Researcher: The target is a leucine-rich repeat protein from Leptospira, possibly a single domain of it: MKIMNLQKIGTLIFLCFLSQLKAEEKGHYQNLTKALKNPTDVQTLDLSNNKLITLPKEIGQLKELEWLSLSKNQLKTLPKEIETLKKLEELFLDDIPVLKSQEKKIQKLLPKAQIDFIEIKK

The starting binder is an antibody Fv: VH: QVQLVQSGAEVKKPGASVKVSCKAFGYPFKYGTMHWVRQAPGQGLEWVGWILPFDGVTNYAQKFQGRVTMTRDTSISTAYMELSRLRSDDTAVYYCARQKRGHRALDIWGQGTMVTVSS VL: DIQMTQSPSSVSASVGDRVTIACRASESIDDKLNWYQQRPGKAPQLLIYAADKLQSGVPSRFSGSGSGTDFTLTINSLQPEDFATYYCQQGYDYTFTFGGGTKLEIK

The two are predicted to dock like this:
């Protein structure tokens, strides 16, 4: 009968915790400043609900970005550099009425991306 | 590897509510849209709605508006679908399914949860 | 809602046959059409996405074609495990709609 001692159990719990932290940091970001420090690592970037008025041109440095949320911000335009994100597969622009009115123009900038313009109701 | 595991079968009376859970394994749950699809016995597939786990935004099929609520708990990688004011024609298997990245297609499905509504 | 009409509702075929299943959308959905296989008592499985792209792990005897409103799933050289029900599904906007299904039965 194999009995795992307390040191092995503690090590497994710690390694699980470290694995969770590593997964959250590696490839998955919620802060643009941190993302720009390691741009080739950035696969997902969640900037939703950040009261953003502008999106910096530096977004175009995230060449590996596949998933981007800008939902629930106060953006009035997107920088043209967003079109350089050739690997972007999903873009969320929910609850940004000014950008919804530009849906066709934005889709042409990112013709291969699935783009959501869902208006969050009442 | 990548897997969706749903809660067990439910038997309900008309007028009650049911809440089905769907736990995700092996992928970053927060960044994958989750759908619910049902199938009545001997019938086709019917889309119920989806939820975006990162912010909780939902979209429901019109026929379920007002009766369905989809939620999630990202800390345990679990999506939920609650259907209220149950009727006998809500008897079905309810599936959760993950949306494929960059495509509105459902590439990973749960095993299904049978919900039986009978008087 | 975009409606999906699938035909035929059932088909009988033998191992080795070629089978074609049609799916029509009530309005243009570009290439946003997906195909699923469902074996009895099992959850559906994705076969084809974006009209003609094969999902990982799906045998090459499956192929999809079409765009706009008319789409086709083709199964070449039918195998015993291919006897199942097949569904098309549109993903063009923020909603999903399935076809009524095609049951493929062994002759």
């Amino acid at each position: 009968m194999k009995i795992m001692n307390l040191q092995k159990i503690g090590t497994l719990i710690f390694l699980c915790f470290l694995s969770q932290l590593k997964a959250e940091e590696k490839g998955h970001y919620q802060n643009l400043t941190k993302a720009l420090k390691n741009p080739t690592d950035v696969q997902t970037l969640d900037l939703s609900n950040n009261k953003l008025i502008t999106l910096p041109k530096e977004i175009g440095q995230l060449k590996e970005l596949e998933w981007l949320s800008l939902s629930k911000n106060q953006l009035k335009t997107l920088p043209k550099e967003i079109e350089t994100l050739k690997k972007l597969e999903e873009l969320f622009l929910d609850d940004i009425p000014v950008l919804k009115s530009q849906e066709k123009k934005i889709q042409k900038l990112l013709p291969k991306a699935q783009i959501d313009f869902i208006e969050i109701k009442k | 590897q990548v897997q969706l595991v749903q809660s067990g079968a439910e038997v309900k009376k008309p007028g009650a509510s049911v809440k089905v859970s769907c736990k995700a394994f092996g992928y970053p749950f927060k960044y994958g849209t989750m759908h619910w699809v049902r199938q009545a016995p001997g019938q086709g597939l019917e889309w119920v709605g989806w939820i975006l786990p990162f912010d909780g935004v939902t979209n429901y099929a019109q026929k379920f508006q007002g009766r369905v609520t989809m939620t999630r708990d990202t800390s345990i990688s679990t999506a939920y679908m609650e259907l209220s004011r149950l009727r006998s024609d809500d008897t079905a298997v309810y599936y959760c399914a993950r949306q494929k990245r960059g495509h509105r297609a459902l590439d990973i499905w749960g095993q299904g949860t049978m919900v039986t509504v009978s008087s | 809602d975009i409606q999906m009409t699938q035909s035929p509702s059932s088909v009988s075929a033998s191992v080795g046959d070629r089978v074609t299943i049609a799916c029509r959308a009530s309005e243009s959905i570009d290439d946003k059409l997906n195909w699923y296989q469902q074996r009895p008592g099992k959850a559906p499985q994705l076969l084809i996405y974006a009209a003609d792209k094969l999902q990982s792990g799906v045998p090459s005897r499956f192929s999809g074609s079409g765009s706009g409103t008319d789409f086709t799933l083709t199964i070449n050289s039918l195998q015993p495990e291919d006897f199942a029900t097949y569904y098309c599904q549109q993903g063009y906007d923020y909603t999903f709609t399935f076809g009524g299904g095609t049951k493929l039965e062994i002759k």

How does it sit?

Modeller: Every structure and binding outcome here is a computer prediction, not a measurement. H: and L: mark the binder's heavy and light chains, each numbered sequentially, and unprefixed residues are the target's.

In CDR-H1, H:Tyr31 rests against His28, Thr44 and Trp67, and H:Lys30 forms a salt bridge with Asp46. In CDR-H2, H:Leu52 and H:Phe54 meet Phe92, while H:Asp55 lies near the like-charged Asp94. CDR-H3 pairs H:Arg101 with Glu66 and H:Arg104 with Asp116. In CDR-L3, L:Tyr94 lies along Asp116, Phe117 and Ile118.

Researcher: How does H:Leu52Val affect the favourability of binding?

Modeller: It is predicted to go down. Valine reaches Phe92 just as leucine does, so the contacts alone don't explain the loss, though the shorter side chain may fit less snugly.

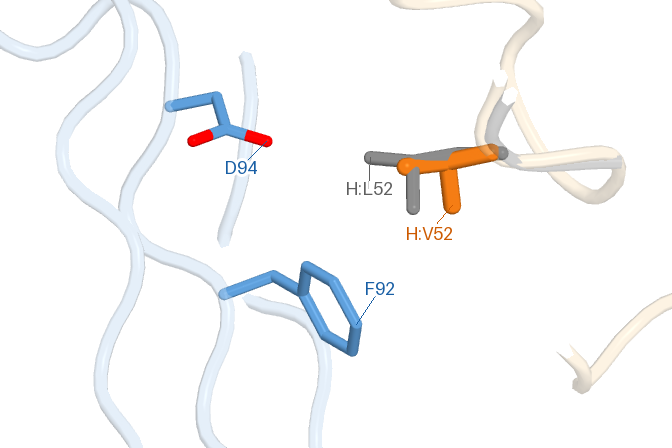
H:Leu52Val beside Phe92 and Asp94, with the old side chain gray, the new one orange and target residues blue. In every panel, a dashed line is a polar contact in that particular model; only those that persist from model to model count as bonds in the text.

Researcher: Is the H:Leu52Phe variant going to bind worse?

Modeller: Yes, far worse in the prediction. Leucine sits against Phe92, but with phenylalanine the binder cannot be placed reliably. A rigid ring may not fit this space.

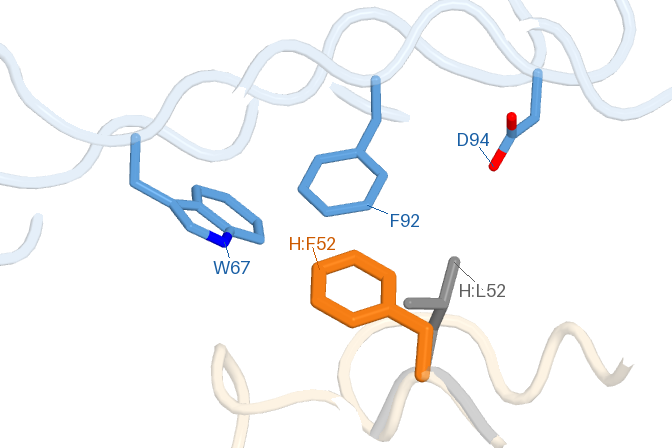
H:Leu52Phe overlaid on the baseline pose, with Trp67, Phe92 and Asp94.

Researcher: Does H:Gly102Ile improve or worsen binding?

Modeller: It greatly worsens predicted binding. The backbone of this CDR-H3 glycine hydrogen-bonds to Glu90, and the variant has no dependable pose. A branched side chain could crowd that approach or change the loop's shape.

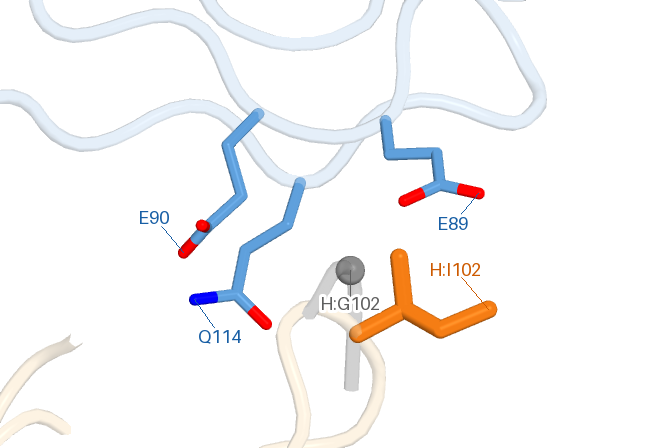
H:Gly102Ile with Glu89, Glu90 and Gln114.

Researcher: Would H:Arg104Thr make the binder better?

Modeller: Probably not; it looks far worse. Arginine lies against Gln114 and pairs with Asp116, whereas the threonine variant finds no convincing placement. Threonine is short and neutral, so it presumably cannot replace that salt bridge.

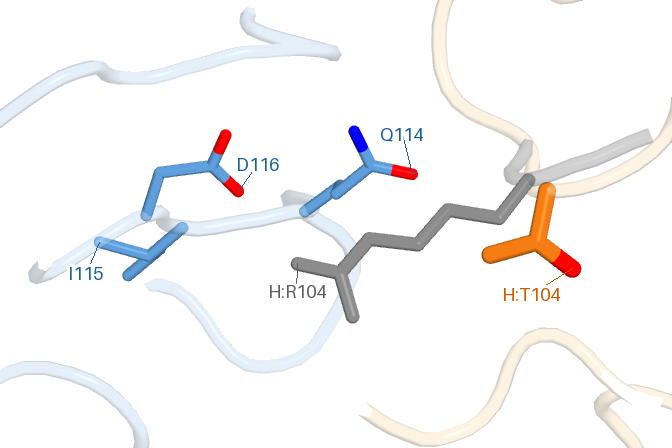
H:Arg104Thr overlaid on the baseline pose, with Gln114, Ile115 and Asp116.

Researcher: What happens to the favourability of binding with H:Phe54Tyr?

Modeller: It is predicted to rise, and this becomes the baseline. The ring keeps Trp67 and Ser69, trades contact with Phe92 for Asp46, and gains a hydrogen bond to Ser69. Tyrosine's hydroxyl seems suited to a patch where polar side chains border an aromatic one.

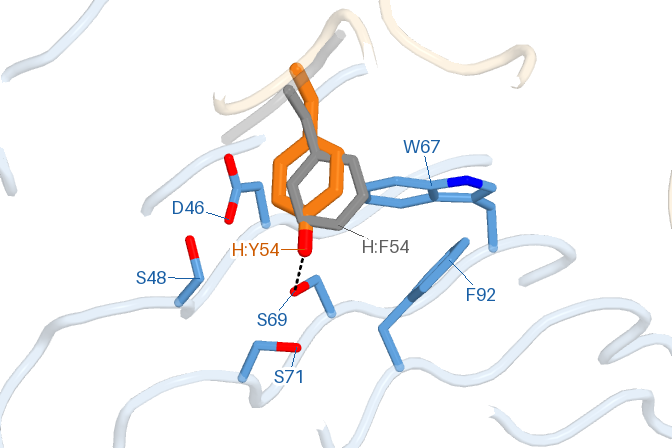
H:Phe54Tyr with Asp46, Trp67, Ser69 and Phe92.

Researcher: Will H:Leu52Phe together with H:Gln99Glu bind worse?

Modeller: Yes, modelled binding is far worse. In the baseline, H:Leu52 meets Phe92 and H:Gln99, in CDR-H3, grazes Glu90 and Gln114. The variant's pose is too uncertain to read. Phenylalanine alone has a similar effect on the starting design, so this says little about the glutamate.

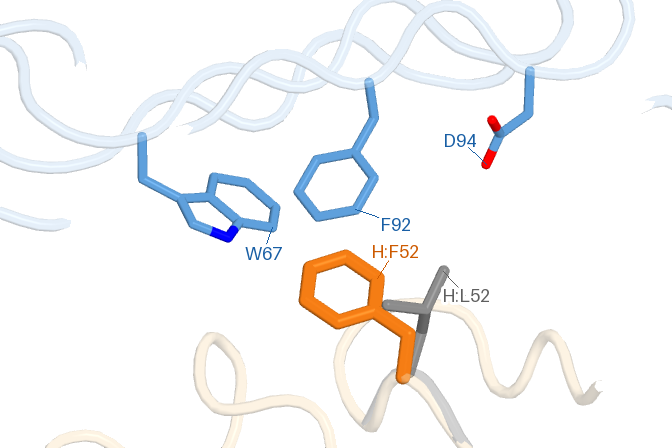
H:Leu52Phe superimposed on the baseline pose, near Trp67, Phe92 and Asp94.

Researcher: Can you tell me whether H:Asp55Asn improves or worsens binding?

Modeller: It improves predicted binding and joins H:Phe54Tyr in the baseline. The aspartate only brushes Lys72 and the asparagine has no lasting partner, so direct contacts don't explain it. Removing a negative charge may help near an acidic surface, given how close Asp94 is in the starting design.

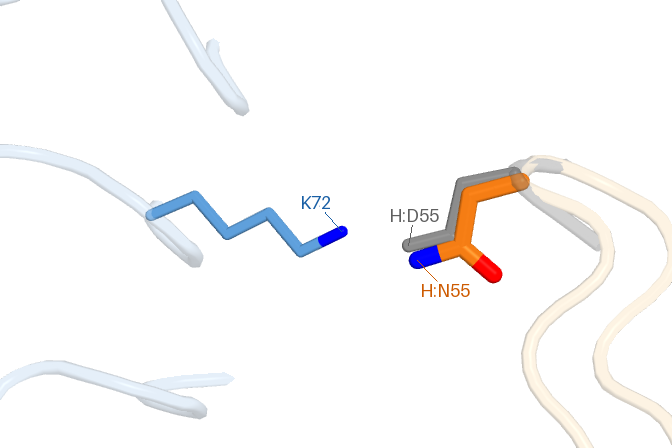
H:Asp55Asn with Lys72.

Researcher: Would H:Arg101Ser make a better binder?

Modeller: Probably not; it looks unchanged, so arginine stays. Its salt bridge to Glu66 and packing against Trp67, Glu89 and Glu90 give way to a hydrogen bond from serine to Glu89. H:Tyr31 also gains a backbone hydrogen bond with Trp67, and these gains may offset the losses.

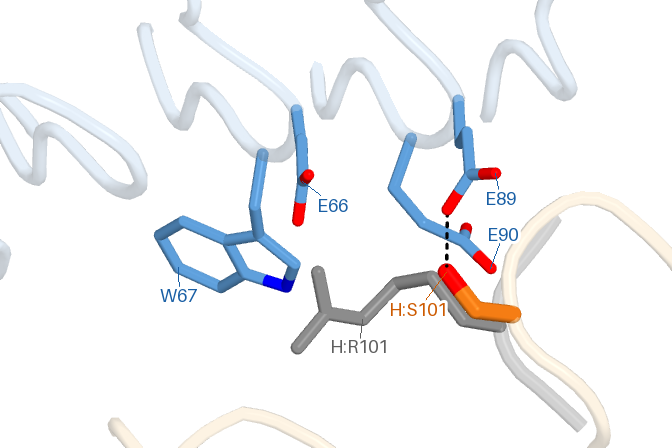
H:Arg101Ser with Glu66, Trp67, Glu89 and Glu90.

Researcher: How do H:Tyr54Ala and H:Lys100Thr together affect the favourability of binding?

Modeller: It falls sharply in the prediction, leaving no trustworthy pose. Alanine removes the ring that meets Asp46, Trp67 and Ser69, while H:Lys100 in CDR-H3 only skims Glu90. The lost tyrosine is the likelier cause, but the edits aren't separated.

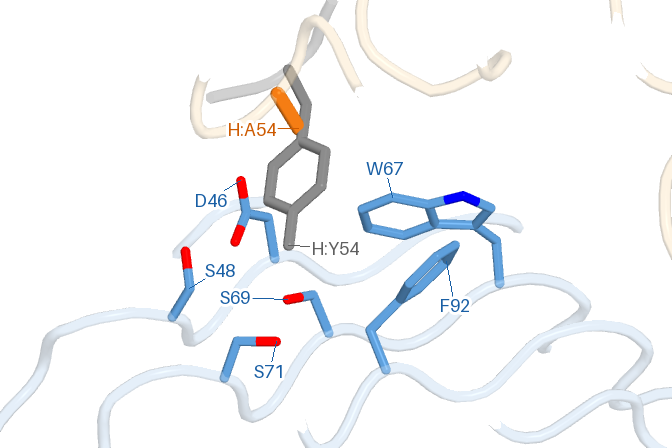
H:Tyr54Ala with Asp46, Trp67, Ser69 and Phe92.

Researcher: Is a variant with H:Leu52Arg and L:Asp31Asn going to bind worse?

Modeller: No, it is predicted to bind better, and both edits enter the baseline. Arginine keeps leucine's contact with Phe92 and adds salt bridges to Asp94 and Asp116. Its flexible stem and charged tip appear to suit an aromatic residue flanked by acids. H:Tyr31 also gains a backbone hydrogen bond with Trp67. Neither residue at L:31, in CDR-L1, touches the target steadily, but a contribution from that edit can't be excluded.

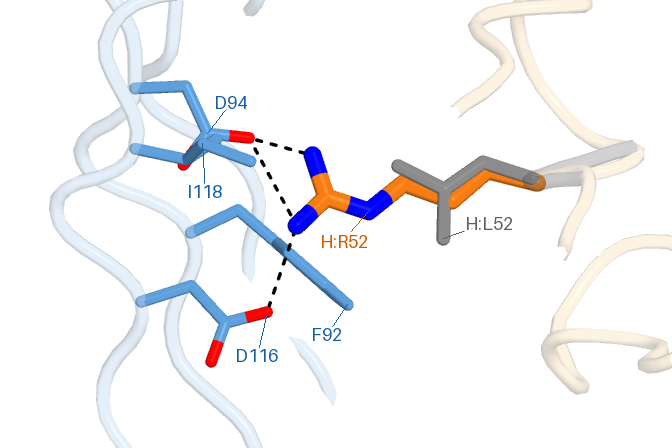
H:Leu52Arg with Phe92, Asp94, Asp116 and Ile118.

Researcher: Does L:Tyr94Val help or hurt binding?

Modeller: Neither; the prediction looks neutral, and tyrosine stays. Valine keeps Ile118 but gives up Asp116 and the hydrogen bond to the Phe117 backbone. H:Arg104 also loses its hydrogen bond to the Ile115 backbone. Those interactions seem dispensable here.

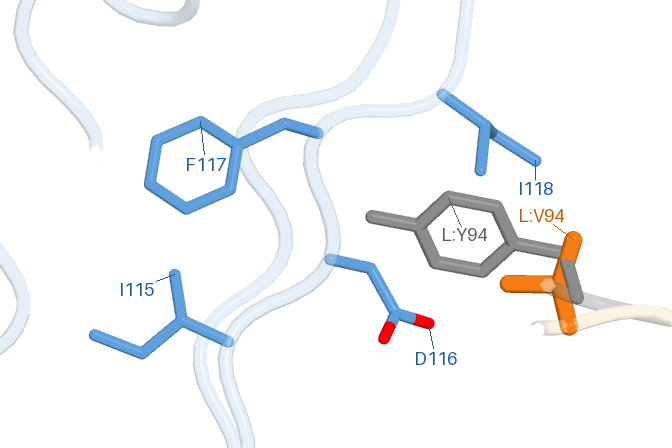
L:Tyr94Val with Ile115, Asp116, Phe117 and Ile118.

Researcher: Would H:Arg101Lys with L:Tyr94Leu improve the binder?

Modeller: Probably not; it looks worse. Lysine keeps the baseline's salt bridges to Glu66 and Glu89 but no longer lies against Glu90. Leucine, like valine, retains only Ile118. Each position tolerates another substitution, so the contacts don't settle whether one edit or the combination is responsible.

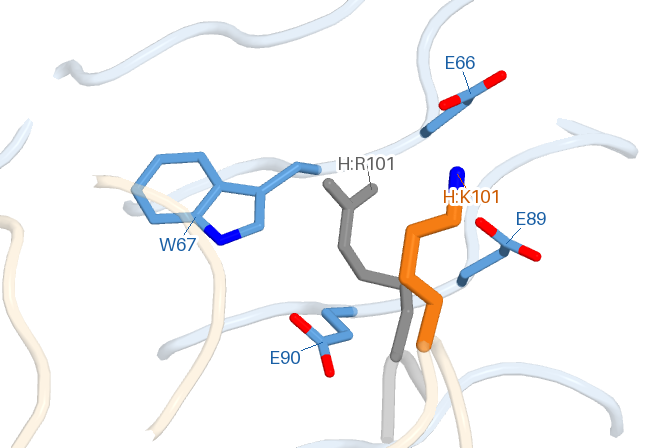
H:Arg101Lys with Glu66, Trp67, Glu89 and Glu90.

Researcher: How is the favourability of binding affected by L:Phe96Leu?

Modeller: It is computed to be about the same, so the baseline stands. Neither side chain at this CDR-L3 position holds a target contact. Elsewhere, H:Pro28 meets His28 and H:Gln99 hydrogen-bonds to Glu90, while H:Arg104 loses its bond to Ile115, with no evident net effect.

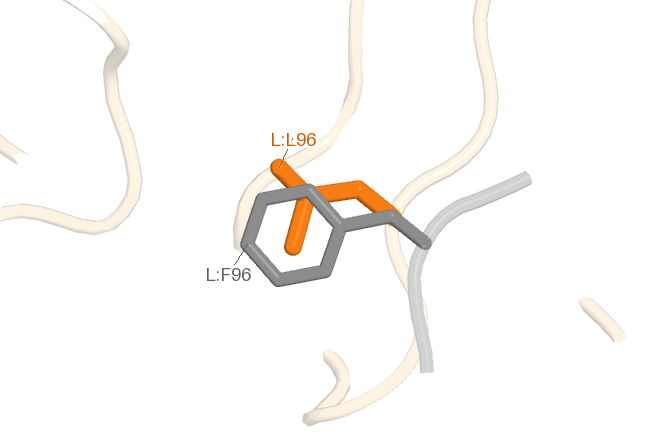
L:Phe96Leu, with no target residue near enough to draw.

Researcher: Will H:Tyr54Met plus L:Tyr94Met bind worse?

Modeller: Yes, far worse by prediction, and the binder shifts. H:Met54 touches Thr44 and Trp67, losing tyrosine's contacts with Asp46 and Ser69, while L:Met94 keeps only Ile118. H:Asn55 now reaches Trp67, but the backbone hydrogen bonds of H:Tyr31 and H:Gly102 go, as does the bridge from H:Arg101 to Glu66. Since valine is tolerated at L:94, I suspect the heavy-chain edit, though neither is isolated.

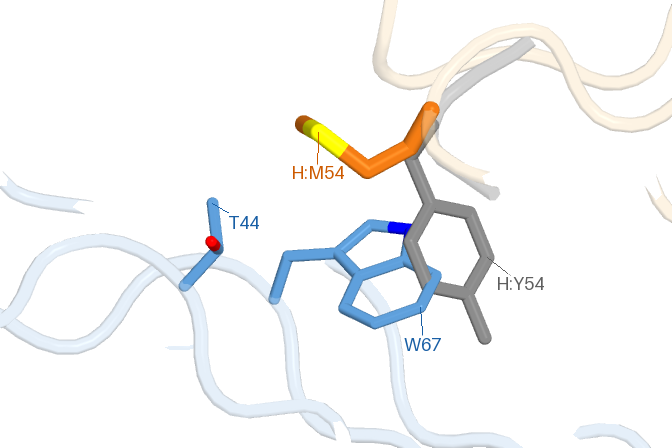
H:Tyr54Met with Thr44 and Trp67, the baseline binder overlaid on the variant's pose.

Researcher: Does H:Arg52Asn improve or worsen binding?

Modeller: It greatly worsens modelled binding. Asparagine hardly reaches Phe92 and lacks the salt bridges to Asp94 and Asp116, and H:Arg104 loses its bond to Ile115. L:Asn31 is still present, which supports the inference that arginine's reach and charge matter in their own right.

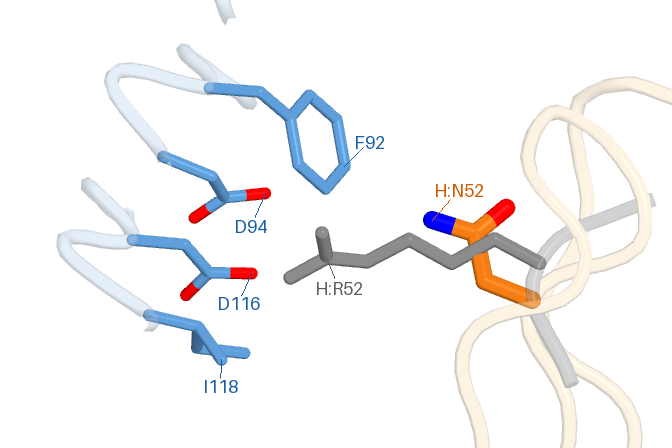
H:Arg52Asn with Phe92, Asp94, Asp116 and Ile118.

Researcher: Would H:Gly102Tyr and H:Arg104Phe make the binder better?

Modeller: Probably not; it looks far worse. Tyrosine rests on Glu89 and Gln114 without glycine's backbone bond to Glu90. Phenylalanine keeps Gln114 but loses arginine's bonds to Ile115 and Asp116. Aromatic packing seems a poor substitute for polar pairing here, although each edit's share is unknown.

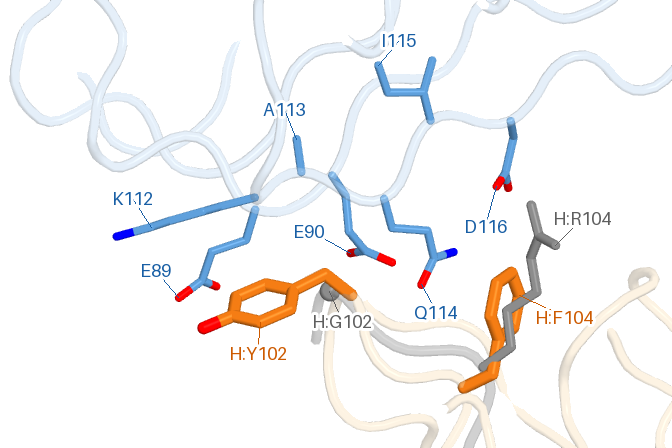
H:Gly102Tyr and H:Arg104Phe with Glu89, Glu90, Gln114, Ile115 and Asp116.

Researcher: What do H:Tyr54Trp and H:Gly102Tyr do to the favourability of binding?

Modeller: It is expected to go down. Tryptophan lies against Trp67 and Phe92, giving up Asp46 and the hydrogen bond to Ser69. H:Tyr102 touches Glu89 in place of the backbone bond to Glu90. Either lost hydrogen bond could contribute.

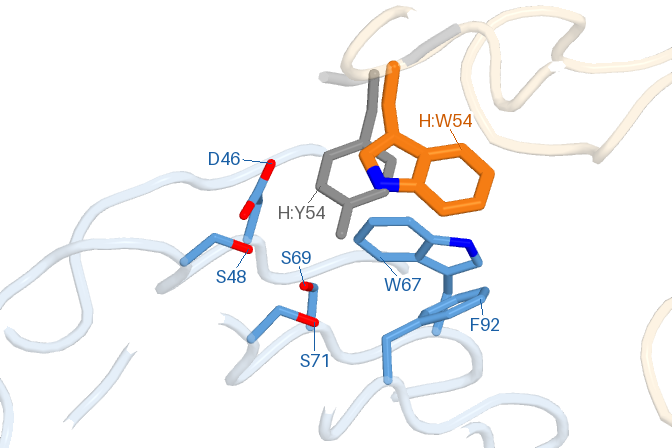
H:Tyr54Trp with Asp46, Trp67, Ser69 and Phe92.

Researcher: Which design comes out best overall?

Modeller: The one carrying H:Leu52Arg, H:Phe54Tyr, H:Asp55Asn and L:Asp31Asn. Its interface is modelled with confidence, and it is predicted to bind far better than the start. Its sequence is: VH: QVQLVQSGAEVKKPGASVKVSCKAFGYPFKYGTMHWVRQAPGQGLEWVGWIRPYNGVTNYAQKFQGRVTMTRDTSISTAYMELSRLRSDDTAVYYCARQKRGHRALDIWGQGTMVTVSS VL: DIQMTQSPSSVSASVGDRVTIACRASESIDNKLNWYQQRPGKAPQLLIYAADKLQSGVPSRFSGSGSGTDFTLTINSLQPEDFATYYCQQGYDYTFTFGGGTKLEIK

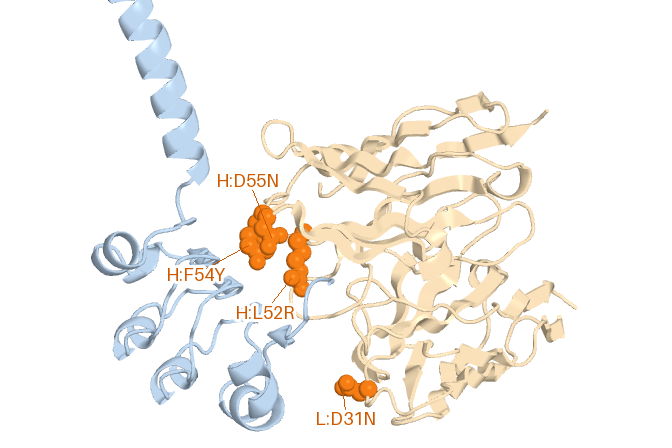
The final complex, with the target pale blue, the binder pale orange and side chains that differ from the start as orange spheres.

Researcher: What does this target want from a binder?

Modeller: The predictions favour positive charge and hydrogen bonds for its acidic and polar residues, combined with packing on its exposed rings. At H:52 that means arginine, spanning Phe92, Asp94 and Asp116. At H:54 it means tyrosine, resting on Trp67 and bonding to Ser69. In CDR-H3 they favour glycine at H:102, whose backbone meets Glu90, and arginine at H:104 for Asp116.

Around these, H:Tyr31 covers His28, Thr44 and Trp67, H:Trp50 meets Ile118, and H:Val57 meets Ile120, though no variant probes them. Neutral asparagine is preferred to aspartate at H:55. There is some freedom elsewhere, since serine at H:101, valine at L:94 and leucine at L:96 are each tolerated alone.

The predictions argue against short side chains or phenylalanine at H:52, bulk at H:102, and removing the charge at H:104. They also disfavour pairing H:Lys101 with L:Leu94, and replacing H:Tyr54 with alanine, methionine or tryptophan, although those replacements appear only alongside other edits.